This site poses a mixed chemical problem: valine, leucine and proline side chains lie among charged glutamates and arginines, so a binder must cover greasy surface while accommodating nearby charges. The target is a pyridoxamine 5'-phosphate oxidase family protein from Acidimicrobiales, possibly a single domain of it, and the binder is a nanobody.

Target sequence: MWIDQRGSEVLPRGESLRLLAAAAKEGAVGRLAVSTPGAPVLHPVNFAFEEGVVVVRIGVGSMARHVPGNLVAFEVDGIESEPGRAGGVAWSVLVRGLATSLDTVGAATSEFASSPLPMVPEPGEHVVAIRPDVVTGRRFAVGTSVLTGDRGE

Starting nanobody: EVQLVESGGGTVQPGGSLRLSCEVSGTSRFLIGRGWDRQAPGKQRELVATIFIFGGTYYADSVKGRFAISRDKDKNTVYLEMNNLKPEDTAVYYCDVLIFNIESGIPHRSWGQGTQVTVSS

Predicted starting complex, target first:
């Protein structure tokens, strides 16, 4: 177990993937980031974690233009309650990998249907798969905000 | 390896109903779709219904409004509710899964052993 001097724990890959899977099951929101010619773009996304693969649904707009076929970063985080710890323990999981469009899969399998298969319920939305080739997991203590006006102000 | 176990087939009168079930197990593969094909005697296999990972659905024109596909994620089971059945629906119904290989980008299907549905007076 590797811990920095501020108590941040580096998580093994297996633990990081278990946190990712649990977050997906709970319906947590992730963040998807991609480089563009002008600036990096980051948007919240709904996601699933299926058989070791991060699957995201992205809407219309800049994400749809820049994510498929490119290297991306995906991040999800949360806070766990710890017995005897008032602020809880935060965790984060960062995944880097190539984003593969599943829209092409729908087209490739249409030979068995009279029309293109609707991979998503909403037109203009895209489904993208990200294999977690690089996984970085962290766990760290969460401090109490001084701006909340507790008695320690 | 994926294992597919169908149940719920049988014989019914025209206008009757059946519910097919398929338990999906033993997979280390990425499944993007789950569904049902059918093959009637002397006809080619046709895709009947599919439910995709984010809830998109497909139905063959011949079954729209009569059949409903759904899944139970906790049991890893896909269902086909078949209502107002017609003699033309008589076929062997196969559970299928659409598997995506993220390394190659190439999809393929795997099928179960099938369950007989017969609609006759």

Numbering runs sequentially along each chain and follows no antibody scheme. All structures and binding effects here are inferred by computation, and none has been measured. Each trial mutates the working design, the best nanobody so far.

## Positions 30 and 103

What does Phe30Asp + Glu103Gln do, given that Phe30 in CDR1 rests on the target's Glu50, Val53, Val55 and Leu102, and Glu103 in CDR3 forms a salt bridge with its Arg131? The predicted effect is strongly negative, and no reliable pose emerges. A carboxylate among hydrophobic residues and beside Glu50 is probably costly, though the loss of Glu103's charge may contribute.

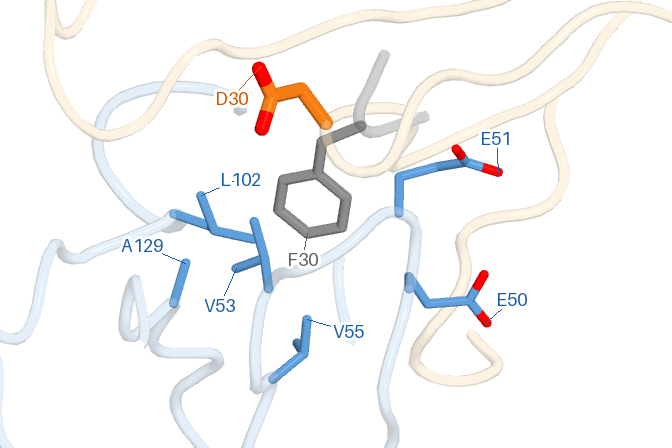
Phe30Asp, overlaid on the earlier pose, near target Glu50, Val53 and Val55, with the old side chain gray, the new one orange and target residues blue. These views use one predicted model apiece and draw its polar contacts as dashes; the text goes by what most predictions agree on, which may be fewer bonds.

## Positions 54 and 102

Phe54 in CDR2 contacts the target's Val55, Val56, Arg57 and Val127, while Ile102 in CDR3 meets its Val53, Ala129 and Arg131. How does Phe54Tyr + Ile102Val fare? It ranks far worse, with no trustworthy placement. The added hydroxyl may be hard to accommodate, or valine may be too short.

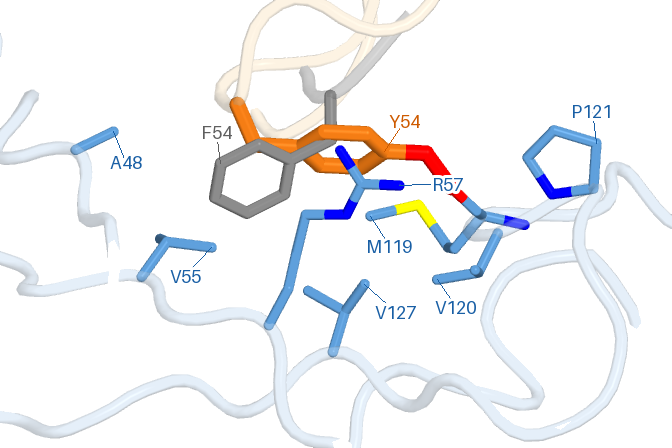
Phe54Tyr with target Val55, Arg57 and Val127.

## Positions 53 and 98

What follows from Ile53Phe + Leu98Thr, where Ile53 lies against the target's Glu50 and Val55, and Leu98 against its Thr109? The pair is predicted to be harmless, without clear gain, and is not kept. Phe53 retains both partners and adds Ala48, while Thr98 makes no lasting contact. The position 98 contact may be dispensable, or the changes may cancel.

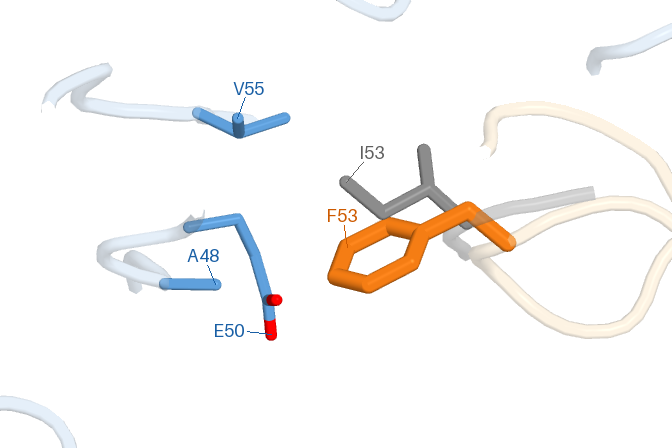
Ile53Phe with target Ala48, Glu50 and Val55.

## Position 107

Pro107 in CDR3 sits on the target's helical Val105 and Thr109. Does Pro107Phe change anything? The ranking hardly moves, so proline stays. Phenylalanine meets the same residues, suggesting that either nonpolar ring will serve.

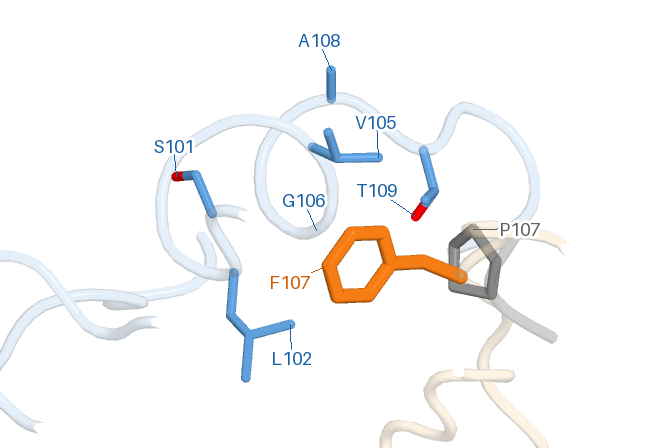
Pro107Phe with target Val105 and Thr109.

## Positions 30 and 58

How does Phe30Leu + Tyr58Lys compare, replacing the ring beside the target's Glu50, Val53, Val55 and Leu102 and another on its Leu117? It is a better predicted binder and becomes the working design. Leu30 packs against target Val55, and Lys58 against Pro118. Leucine may fit more easily while staying hydrophobic, and lysine's long carbon chain can lie along a loop, but their shares cannot be separated.

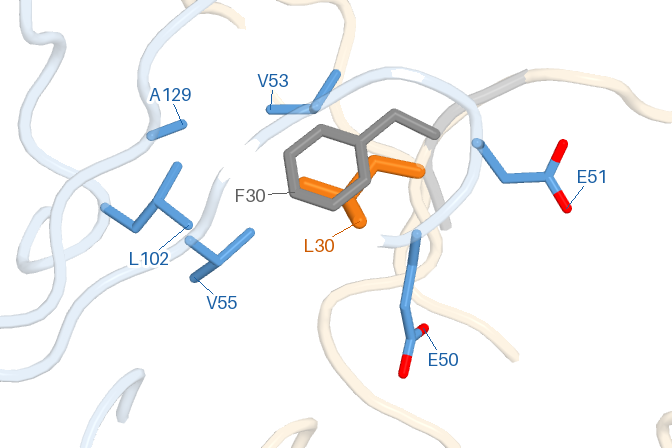
Phe30Leu with target Glu50, Val53, Val55 and Leu102.

## Position 31

Leu31 only grazes the target's Glu50, so what does Leu31Glu do? It is predicted to destabilize the complex greatly. Glu31 finds no steady partner, although binder Ile53 gains target Ala48. The contacts do not explain the loss; repulsion from Glu50 or a disturbed CDR1 is possible.

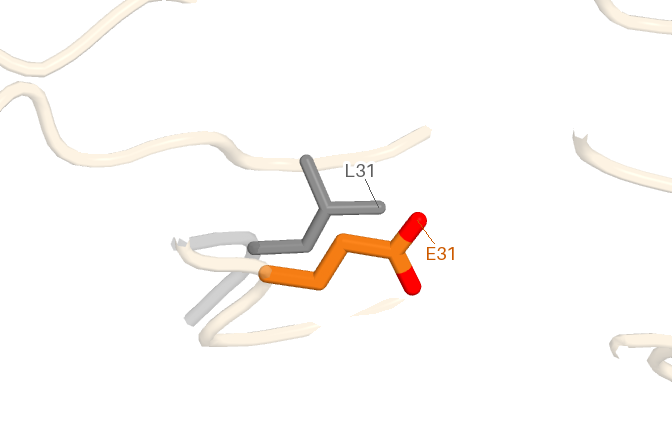
Leu31Glu, with no target residue close enough to draw.

## Positions 54 and 56

Phe54 now touches the target's Phe47, Ala48, Val55, Val56 and Arg57, whereas Gly56 has no regular partner. What comes of Phe54Met + Gly56Ile? The predicted effect is positive, and both mutations are carried forward. Met54 keeps Phe47, Val55 and Val56, Ile56 reaches target Pro121, and binder Asp74 pairs with target Lys25. A flexible nonpolar chain and fresh hydrophobic contact could each help.

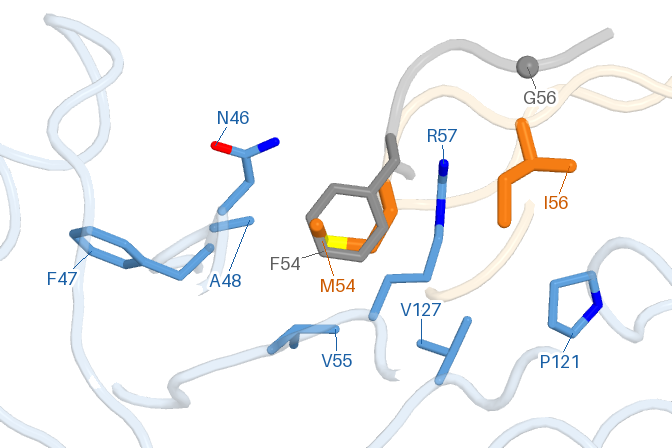
Phe54Met + Gly56Ile with target Phe47, Val55 and Pro121.

## Positions 28 and 30

What about Ser28Gln + Leu30Tyr, with Ser28 brushing the target's Glu51 and Leu30 now resting on its Glu50 and Val55? This is a much poorer predicted binder, and its pose shifts. Gln28 holds no contact, and Tyr30 lies on target Gly52, Val53, Arg131 and Pro132. Binder Arg34 trades target Glu50 for Glu51, Met54 loses Phe47 and Val56, and binder Arg29 approaches the like-charged target Arg13. Since phenylalanine fitted at position 30, the hydroxyl is a plausible culprit, though Gln28 is not cleared.

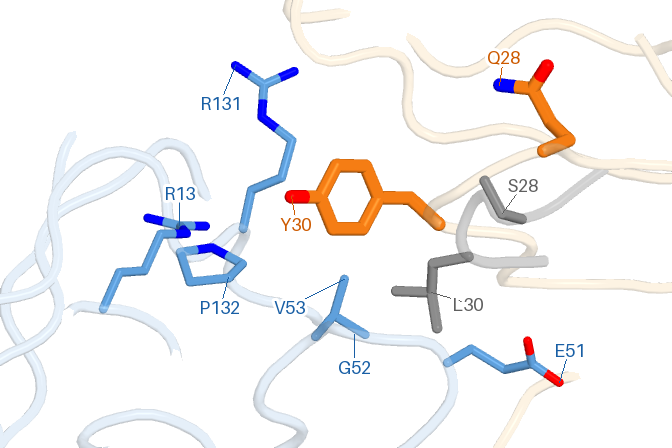
Leu30Tyr + Ser28Gln, with the old binder overlaid on the new pose, near target Glu51, Val53 and Arg131.

## Position 53

How does Ile53Trp play out at the contact with the target's Glu50 and Val55? It is predicted to be very harmful, leaving no credible pose. Phenylalanine was accommodated earlier, so tryptophan's double ring probably exceeds the available room.

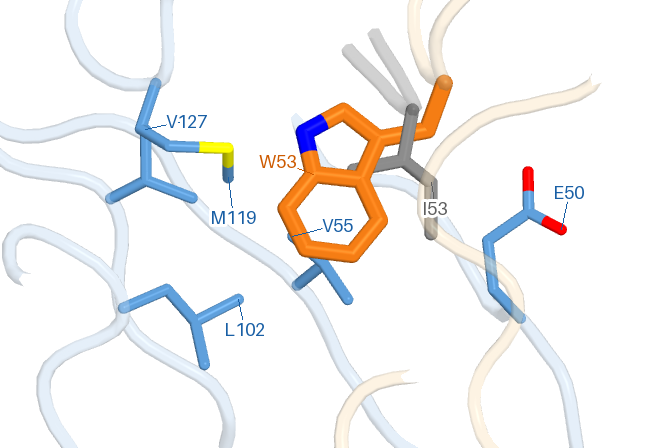
Ile53Trp with target Glu50 and Val55.

## Positions 100 and 102

The binder's Phe100 covers target Leu102 and Val105, and its Ile102 meets target Val53 and Arg131. Where does Phe100Met + Ile102Ala rank? It ranks far worse and cannot be placed with confidence. Both mutations trim hydrophobic bulk from CDR3, which may weaken an anchor.

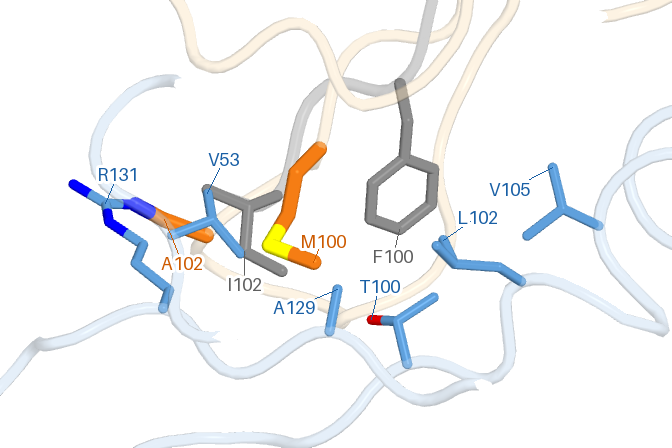
Phe100Met + Ile102Ala with target Val53, Leu102, Val105 and Arg131.

## Positions 53 and 98 again

What is the effect of Ile53Tyr + Leu98Tyr, at the contacts with the target's Glu50 and Val55 and with its Thr109? The prediction is strongly negative, with no dependable pose. Tyr53 adds only a hydroxyl to the tolerated phenylalanine, which may be too long or too polar, but crowding by Tyr98 could also be responsible.

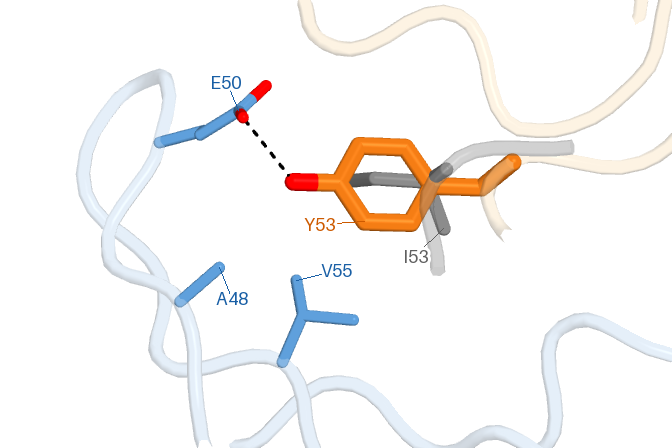
Ile53Tyr with target Ala48, Glu50 and Val55.

## Positions 50 and 103

The binder's Thr50 and Glu103 only skim target Leu117 and Arg131, respectively. Does Thr50Pro + Glu103Gly matter? It is predicted to destabilize the complex. Pro50 packs on Leu117, and binder Lys73 and Arg109 gain target Glu50 and Phe112, but Gly103 has no partner and Leu30 leaves target Val55. Proline may distort the CDR2 backbone, or glycine may loosen CDR3.

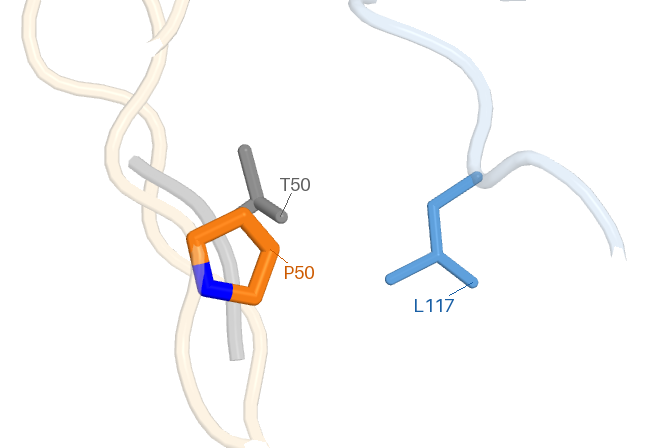
Thr50Pro with target Leu117.

## Positions 52 and 109

How does Phe52Asn + Arg109His do, when Phe52 leans on the target's Met119 and Arg109 lightly touches its Thr109? It is a poorer predicted binder. Asn52 merely brushes target Met119, Val120, Pro121 and Glu125, and the contacts of His109 are similarly faint. Binder Thr50 gains target Leu117, but Arg34 loses its salt bridge to Glu50 and Met54 loses Phe47 and Val56. Removing the ring from Met119 is a likely cause, though it is not tested alone.

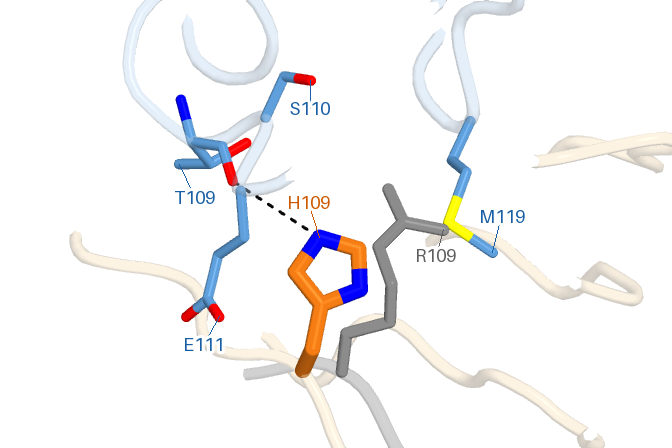
Arg109His with target Thr109, Ser110, Glu111 and Met119.

## Position 59

Tyr59 makes no persistent target contact, so what does Tyr59Phe change? Its predicted effect is neutral, and it is not adopted. Phe59 also stays off the target, so the hydroxyl seems unimportant. Binder Leu98 loses target Thr109 at no evident net cost.

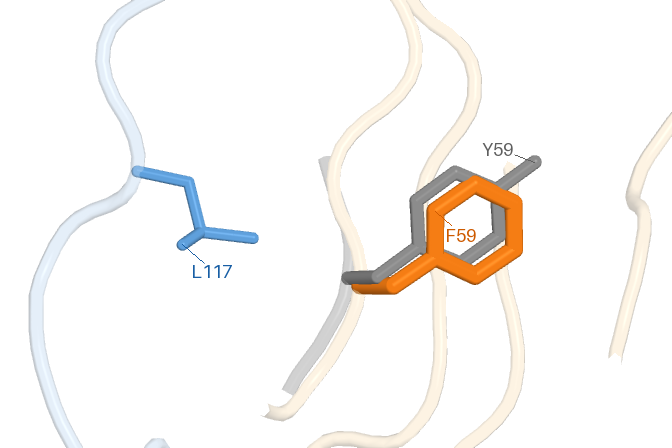
Tyr59Phe with target Leu117.

## Position 54

What happens with Met54Ser, which replaces the side chain lying on the target's Phe47, Val55 and Val56? The design ranks worse. In a shifted pose, Ser54 makes hydrogen bonds with target Arg57 and Asp103, and binder Phe52 and Ile53 find new partners. However, binder Leu30 leaves Glu50 and Val55, and the salt bridge from Arg34 to Glu50 breaks. The polar bonds apparently cannot replace nonpolar packing on these strands.

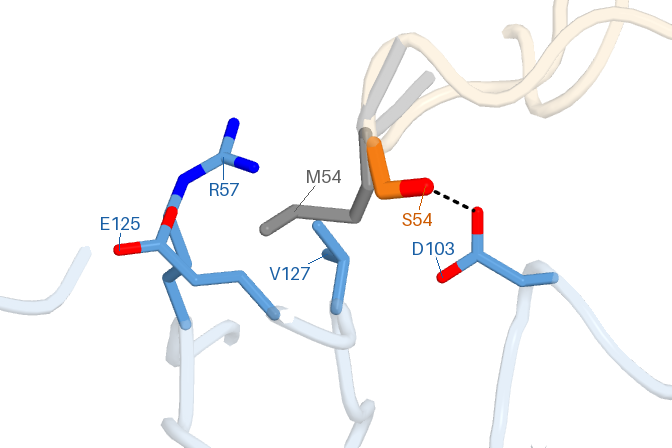
Met54Ser, with the old binder overlaid on the new pose, near target Arg57 and Asp103.

## Position 32

Ile32 contacts the target's Leu102 and Val105. How is Ile32Trp received? It ranks about the same and is set aside. The pose moves, with Trp32 meeting target Val55, Arg57, Pro121 and Val127 and hydrogen bonding to the Met119 backbone. Binder Phe52 and Met54 gain contacts, while Asp74, Leu98 and Phe100 lose target Lys25, Thr109 and Val105, respectively. Gains and losses seem to balance.

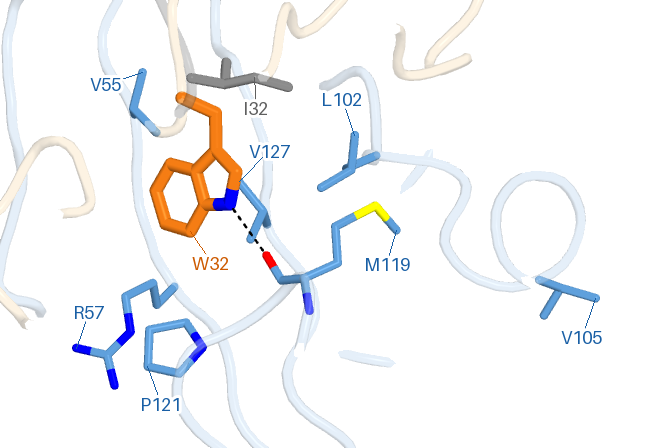
Ile32Trp with target Val55, Arg57, Met119 and Pro121.

## Positions 53 and 102

What does Ile53Lys + Ile102Tyr bring, with one isoleucine on the target's Glu50 and Val55 and the other on its Val53 and Arg131? The pair is predicted to be severely harmful, and the pose is different. Lys53 touches Glu50 without a salt bridge and loses Val55. Tyr102 contacts target Gly52, Val53, Arg131 and Pro132, with hydrogen bonds to Arg13 and Arg131. Either the charge or the larger ring may displace the binder.

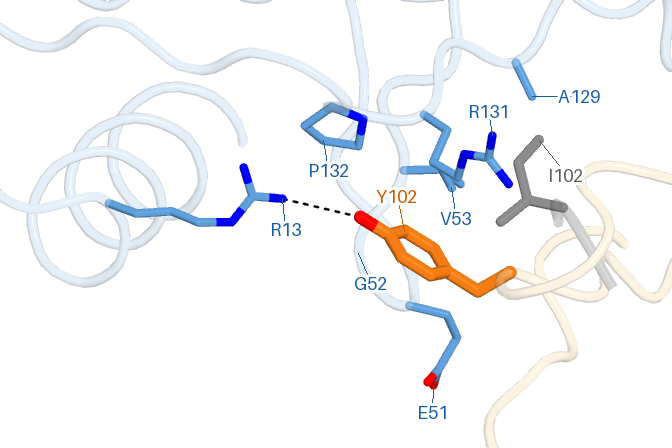
Ile102Tyr with target Arg13, Val53, Arg131 and Pro132.

## Position 103

Glu103 makes only glancing contact with the target's Arg131. What does Glu103Trp do? It is predicted to stabilize the complex and is kept. Trp103 packs on target Arg131 and Pro132, although binder Asp74 loses its salt bridge to Lys25. A broad aromatic face suits both arginine and proline, and probably offers more than a loose charge pairing.

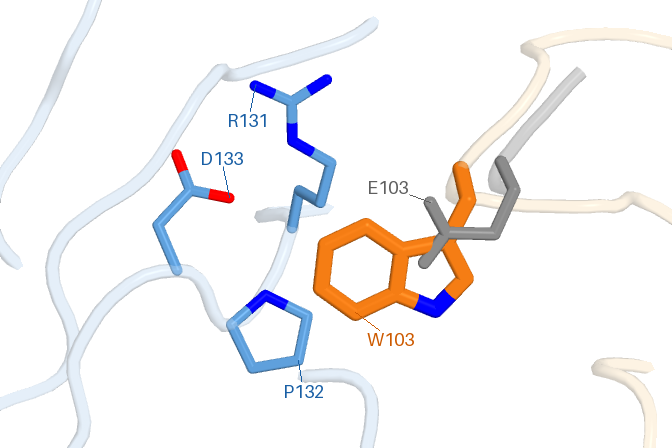
Glu103Trp with target Arg131 and Pro132.

## What the target asks of a binder

The best design carries Phe30Leu + Phe54Met + Gly56Ile + Tyr58Lys + Glu103Trp. It ranks far better than the start, and its predicted interface is moderately confident.

Final nanobody: EVQLVESGGGTVQPGGSLRLSCEVSGTSRLLIGRGWDRQAPGKQRELVATIFIMGITKYADSVKGRFAISRDKDKNTVYLEMNNLKPEDTAVYYCDVLIFNIWSGIPHRSWGQGTQVTVSS

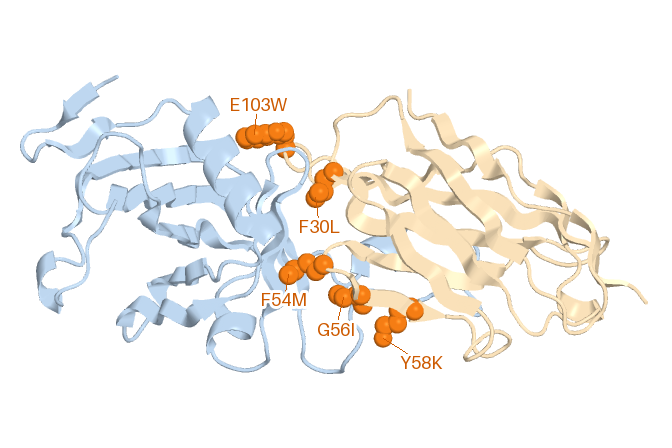
The final complex, with the target pale blue, the binder pale orange and mutated side chains as orange spheres.

The predictions favor medium-sized nonpolar side chains at binder positions 30, 53 and 54, over the target strands bearing Phe47, Val53 and Val55. Binder Phe52, Ile56 and Lys58 cover the target loop from Leu117 to Pro121, with Lys58 hydrogen bonding to the Val120 backbone. Binder Ile32 and Phe100 supply hydrophobic cover for target Leu102 and Val105.

Among the charges, the final model pairs binder Arg34 and Arg71 with target Glu50. Target Arg131 is served by packing from Ile102 and the aromatic Trp103, the only gain traced to a single mutation.

Binder positions 59 and 107 appear tolerant of the swaps tried. The predictions argue against glutamate at 31, tryptophan at 53 and serine at 54. On weaker evidence from paired mutations, they also discourage charge or tyrosine at 30 and 53, and shrinking the hydrophobic side chains at 52, 100 and 102.